Substitutions in a helical minibinder against a Bacillales IclR-ED domain-containing protein

The site on this IclR-ED domain-containing protein from Bacillales posed a problem of mixed chemistry. An isoleucine and a leucine on one helix and two glycines in a nearby loop offered a small surface for packing, bordered by acidic and basic side chains. A binder had to cover that surface while accommodating charges of both signs.

Target sequence: MNYKILHLFHTHGTPLHIDLILSETDVPRSSLYRQVKKLIEAGLIETVGKGMYAPGWLADEISRVKRDSLDPLIKASLPIMQEINKDSGESVNLTVVNGTKVRVLAHFESMHNLKFSFVEGQILDIFKGASSKVLLANLEEKHRQFLIEYNLTPEEGKALNQEIEHIRKAGYSITNSEVDDNAIGISVPILSGGKYILGGLSIAGPAFRIKEDNINTYIEKLKEGAIDIALHLE

Starting binder sequence: HHYNRESFSPETREELDELEEEIEHAESQHRFYSRVAAKRLERATSASELARVERIASLADDFLEEKEELEARMERVLSS

All structures and outcomes described here were computed by a structure prediction model, and real binding may differ.

The binder had 80 residues, so every residue numbered above 80 belongs to the target. In the starting model, F32, Y33 and V36 of binder helix 1 and I56 of helix 2 gathered around target I227, while L59 and F63 lay against the target loop from G193 to K195. Binder E24, R40, R43, R52, R55 and E66 formed salt bridges around them. Each variant was made from the best design so far, called the parent, and compared with it.

Variant 1. E21V and R40K in helix 1, together with E65A in helix 2, had a strongly negative predicted effect. In the parent, R40 had formed salt bridges with target E224 and D228 and a hydrogen bond to the E224 backbone. E21 had only grazed target E165, and E65 had no steady partner. The variant could not be placed confidently on the target, and the loss could not be assigned to any one substitution.

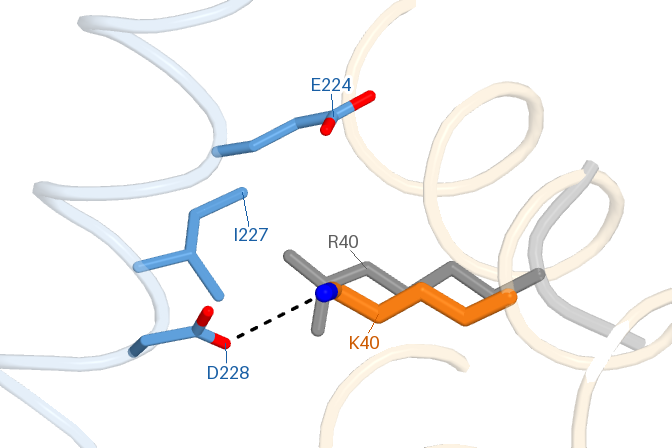
R40K is shown beside target E224, I227 and D228, with the old side chain in gray, the new one in orange and the target residues in blue. Here and below, any dashes link polar atoms that lie close in one sampled model; a bond that most other predictions lack is treated as absent in the text.

Variant 2. For I56M in helix 2, the predicted effect was large and negative. Isoleucine had rested against target I227 and L231, whereas methionine gave no reliable binding arrangement. A compact, branched side chain may have fitted this nonpolar patch better than a longer, flexible one. The starting design remained the parent.

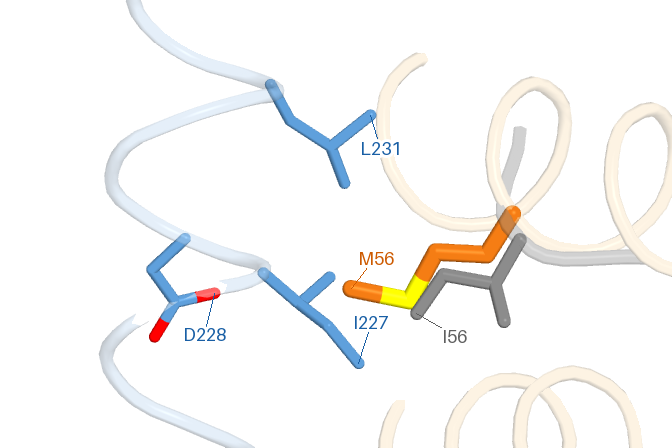
I56M is shown with target I227, D228 and L231.

Variant 3. S7L, in a binder loop, left the prediction essentially unchanged. Neither serine nor leucine made steady contact with the target, so the added nonpolar surface apparently had nothing to cover. The substitution was not kept.

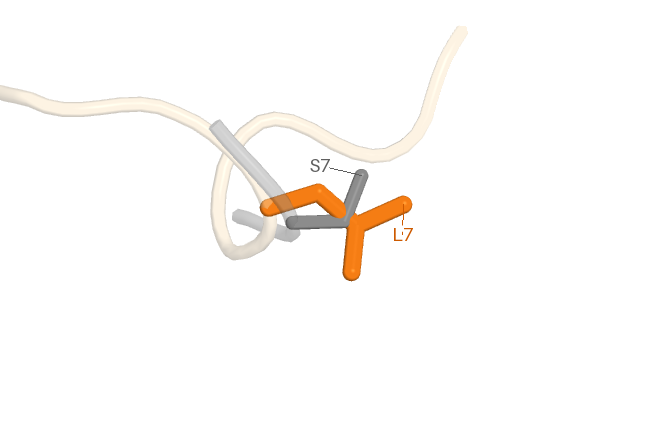
S7L is shown with no target residue near enough to be drawn.

Variant 4. F32L in helix 1 had a strongly positive predicted effect, and this variant became the parent. Leucine touched the same target residues as phenylalanine, K223 and I227. Elsewhere, binder S28 and Q29 gained hydrogen bonds to the backbones of target K169 and G194, respectively, and E21 settled against E165, although R40 and R55 lost their hydrogen bonds to the target backbone. The smaller side chain plausibly let helix 1 seat better while preserving the nonpolar contact.

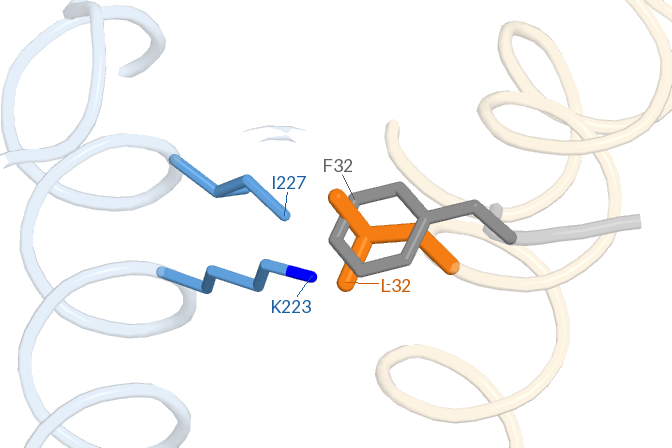
F32L is shown next to target K223 and I227.

Variant 5. The predicted effect of F63E in helix 2 was strongly negative. The phenyl ring had lain against target G194 and K195, and with glutamate the model found no dependable placement. Glycine leaves its backbone open to packing, and holding a carboxylate there probably cost more in lost hydration than the nearby lysine could repay.

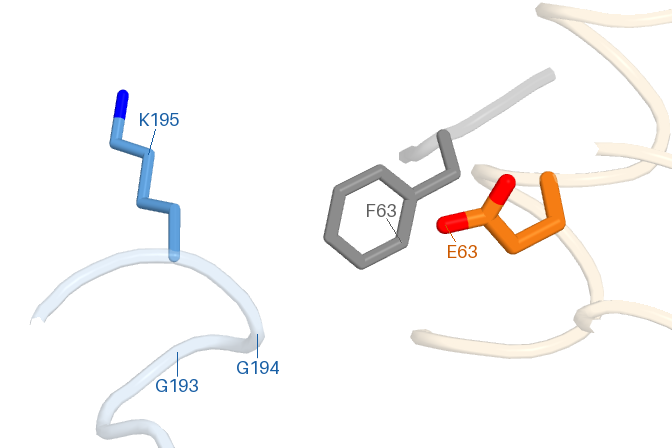
F63E is shown beside target G193, G194 and K195.

Variant 6. Y33M in helix 1 was negative in its predicted effect and was dropped. Tyrosine had spanned target G194 and I227, but methionine reached only I227. The hydrogen bond to the G194 backbone passed from binder Q29 to H25, while E21 and H25 lost their packing against target E165 and R168. Binder E18 also approached the similarly charged E141. The broad ring may have helped position the binder across both the target's loop and its helix.

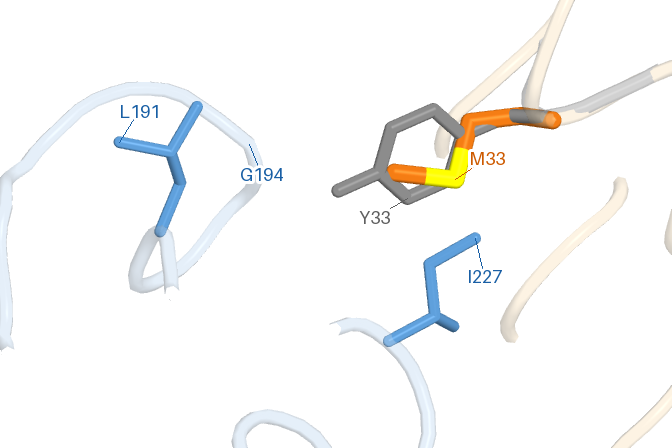
Y33M is shown among target L191, G194 and I227.

Variant 7. Combining Y33F, R55N and F63E produced a large negative predicted effect. No confident complex emerged, leaving the new contacts unknown. The substitutions removed the hydroxyl of Y33, the ring of F63 and the long R55 side chain that had lain on target L231 and paired with E234. F63E had been very damaging alone and could have accounted for the result, so little was learned about the other two.

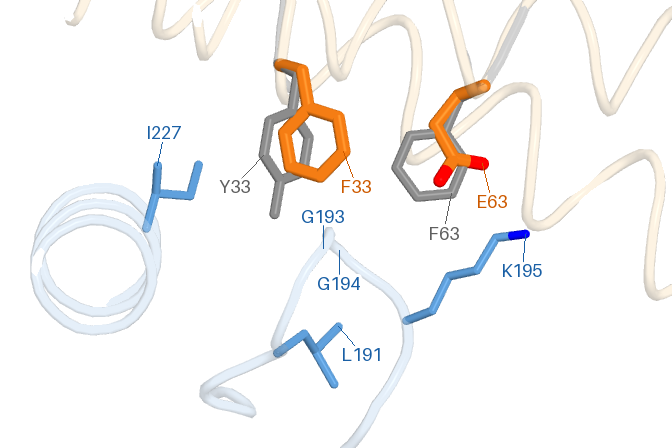
Y33F and F63E are shown with the variant laid onto the parent's pose, near target L191, G193, G194, K195 and I227.

Variant 8. With F63M, the predicted effect was neutral, and the parent was retained. Methionine preserved the contact with target G194 but not that with K195. Set beside F63E, this suggested that the position needed a sizeable nonpolar group against the glycine, though not necessarily an aromatic one.

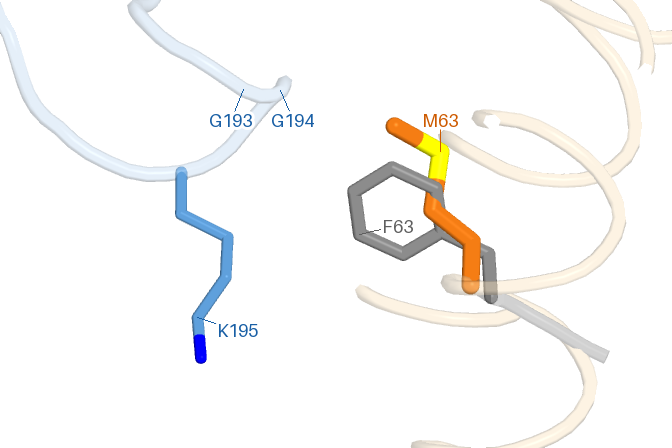
F63M is shown with target G193, G194 and K195.

Variant 9. L32I had a negative predicted effect. Isoleucine still touched target K223 and I227 and added E224, but the binder shifted. Its R31 and R35 gained salt bridges to target E220 and E224, and Y33 reached L231, while E21 and H25 stopped packing against E165 and R168. Branching next to the backbone may have forced a less favorable seating despite the new contacts. Leucine stayed.

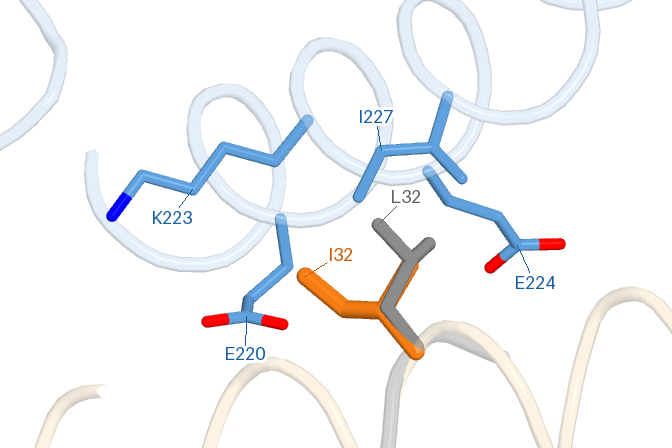
L32I is shown with the old binder laid onto the new pose, beside target E220, K223, E224 and I227.

Variant 10. Made alone, E21V in helix 1 gave a positive predicted effect and joined F32L in the parent. Glutamate had sat against target E165, placing two negative charges together. Valine packed against E165, R168 and K169, and binder E22 and H25 gained a salt bridge and a backbone hydrogen bond with R168. Relieving the repulsion and covering the carbon-rich stems of these charged residues probably outweighed the loss of the Q29 hydrogen bond and the F63 contact with K195.

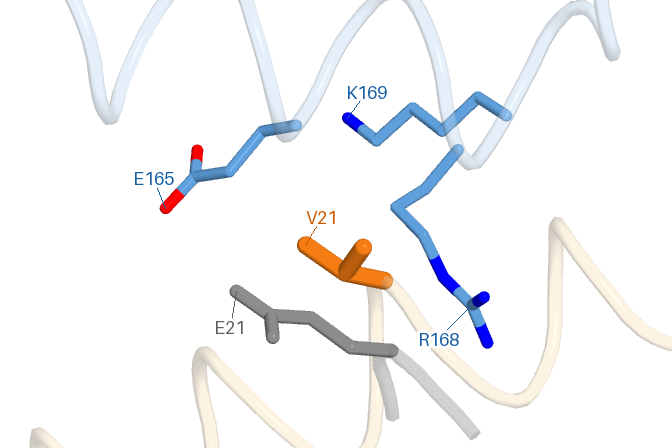
E21V is shown next to target E165, R168 and K169.

Variant 11. R40K on its own made no appreciable difference to the prediction and was not carried forward. Lysine kept the salt bridge to target D228 and lost the one to E224, while binder V21 slipped off R168. Pairing with D228 seemed sufficient here. Neither this substitution nor E21V reproduced the loss in variant 1, leaving E65A, the combination or the different parent as possible causes.

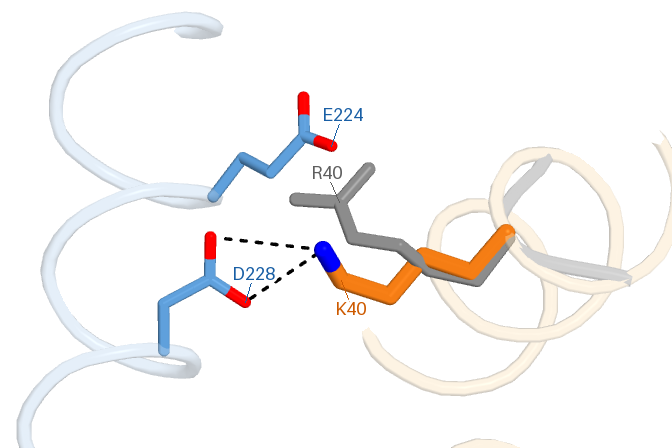
R40K is shown with target E224 and D228.

Variant 12. A strongly negative predicted effect followed from L59M in helix 2. Both side chains touched target G193, so the local contact did not explain it. Across the binder, V21 lost K169, V36 lost I227 and R40 lost its bridge to E224, although Q29 regained its hydrogen bond. The longer side chain may have disturbed how the two helices met the target.

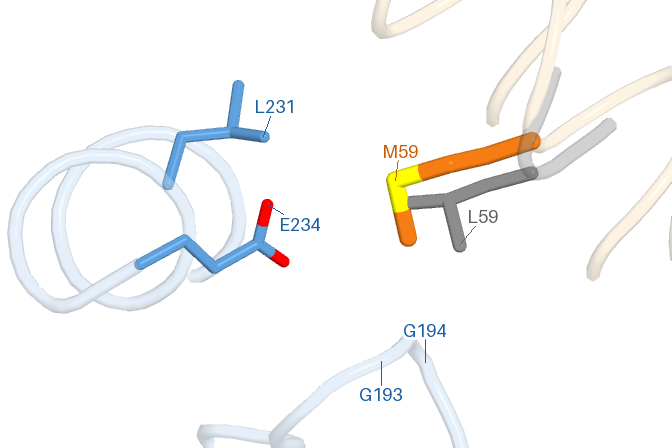
L59M is shown among target G193, G194, L231 and E234.

Variant 13. R52H in helix 2 was neutral in its predicted effect. In this parent, arginine had rested on target H232, whereas histidine only brushed L231. The H232 contact therefore appeared to contribute little, and the parent stayed as it was.

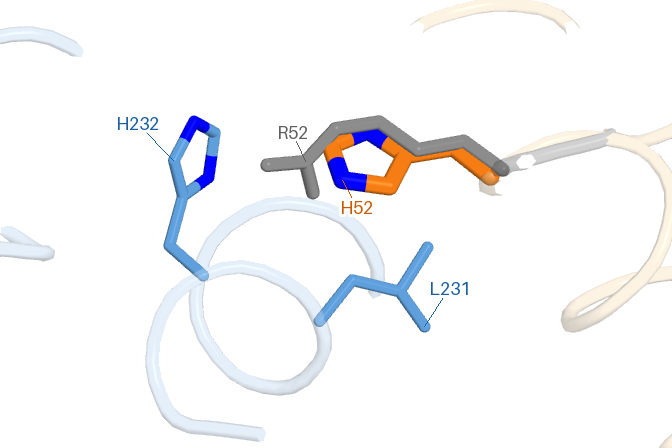
R52H is shown beside target L231 and H232.

Variant 14. For H25W in helix 1, the predicted effect was negative. Histidine had both packed against target R168 and hydrogen-bonded to its backbone. Tryptophan kept the packing and reached K195 but lost the hydrogen bond. Binder Q29 and F63 regained contacts with the target loop, while V21 came away from R168 and K169. The bulky ring seemed to trade useful contacts around R168 for less valuable ones at the loop.

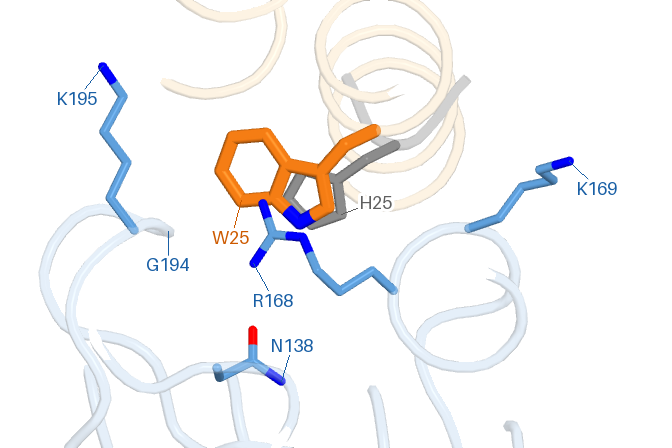
H25W is shown with target N138, R168, K169, G194 and K195.

Variant 15. E22Q, K39R and R40P, all in helix 1, together had a large negative predicted effect. Q22 no longer held target R168, and P40 lost the salt bridges to E224 and D228. R39 paired with both of those acids, where lysine had reached only E224. Proline lacks the amide hydrogen that a helix uses and was a likely culprit, but its effect was not separated from the others.

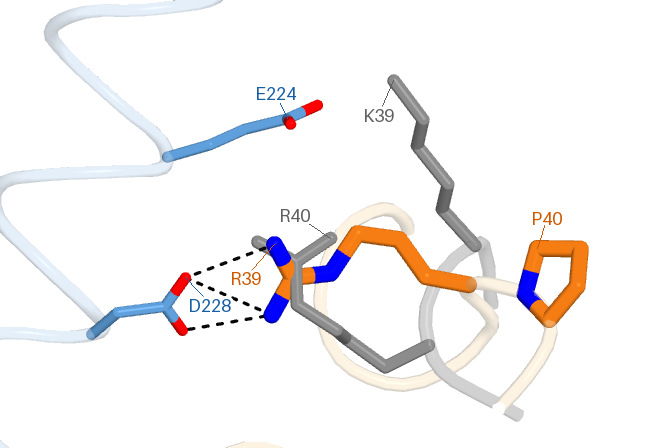
K39R and R40P are shown beside target E224 and D228.

Variant 16. The predicted effect of S28D, L32K and K39R in helix 1 was strongly negative. D28 replaced serine's hydrogen bond to the target K169 backbone with a salt bridge, and R39 paired with E220 as well as E224. K32 left K223 and I227 to bond with the K169 backbone, and binder V21 lost its packing. The new charge pairs probably could not compensate for the lost nonpolar contacts, although no substitution was isolated.

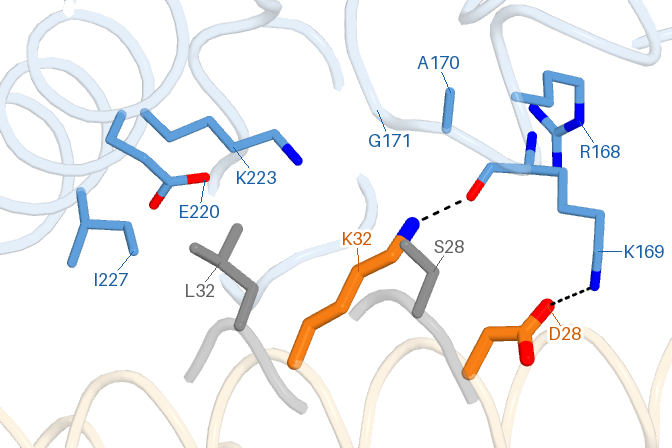
L32K and S28D are shown with target residues including R168, K169, E220, K223 and I227.

Variant 17. H25R and S28N in helix 1, with E66D in helix 2, had a positive predicted effect, and all three entered the parent. R25 kept histidine's packing and backbone hydrogen bond at target R168 and added a hydrogen bond to N138, despite bringing its positive charge near R168. N28 preserved the bond to the K169 backbone, and D66 formed a salt bridge with K195, which glutamate had scarcely reached in the parent. Binder Q29 regained its bond to G194, while V21 lost R168. The added polar contacts plausibly explained the gain, but the credit could not be divided.

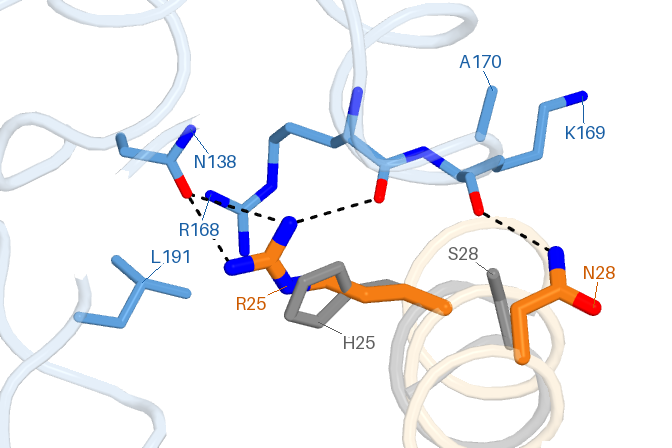
H25R and S28N are shown among target N138, R168, K169, A170 and L191.

Variant 18. R35E in helix 1 left the prediction about level and was not kept. Arginine had formed a salt bridge with target E220, whereas glutamate had no steady partner, and binder V36 lost contact with I227. Tolerance of a full charge reversal suggested that this salt bridge was dispensable.

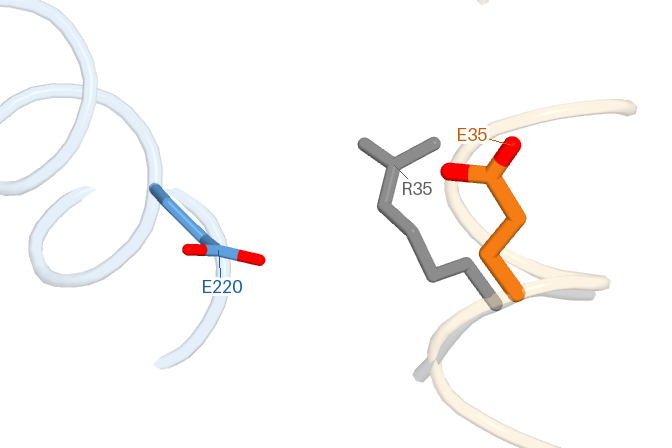
R35E is shown next to target E220.

The best design overall was variant 17, which carried E21V, H25R, S28N, F32L and E66D. Their combined predicted effect relative to the start was strongly positive, and the interface was modelled with confidence.

Final binder sequence: HHYNRESFSPETREELDELEVEIERAENQHRLYSRVAAKRLERATSASELARVERIASLADDFLEDKEELEARMERVLSS

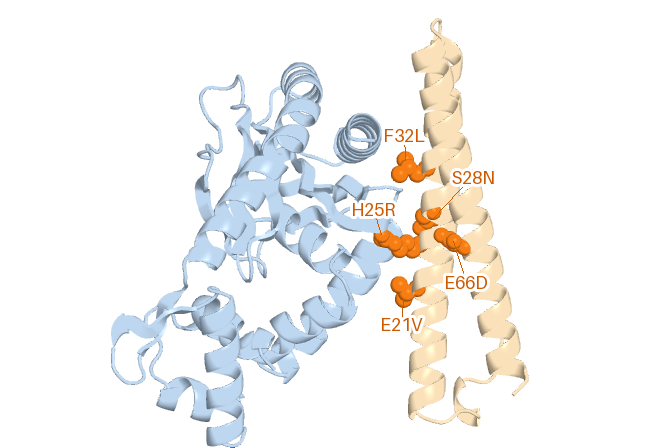
The whole final complex is shown with the target in pale blue, the binder in pale orange and the side chains that differ from the start as orange spheres.

The predictions favored a nonpolar center in which binder L32, Y33, V36 and I56 covered target I227, while L59 and F63 lay on G193 and G194. Shape mattered: leucine at position 32 outperformed both phenylalanine and isoleucine, and methionine matched the original residue at 63 but not at 33, 56 or 59. Beside target E165, position 21 did better with a small nonpolar side chain than with an acid.

At the rim, the favored combination placed hydrogen-bonding side chains at 25 and 28 against the backbone of target R168 and K169, with an acid at 66 facing K195. Either arginine or lysine served at 40 opposite D228, and positions 7, 35 and 52 tolerated the substitutions tried. The predictions argued against glutamate at 63 and tryptophan at 25 and, less certainly because they came with other substitutions, against lysine at 32 and proline at 40.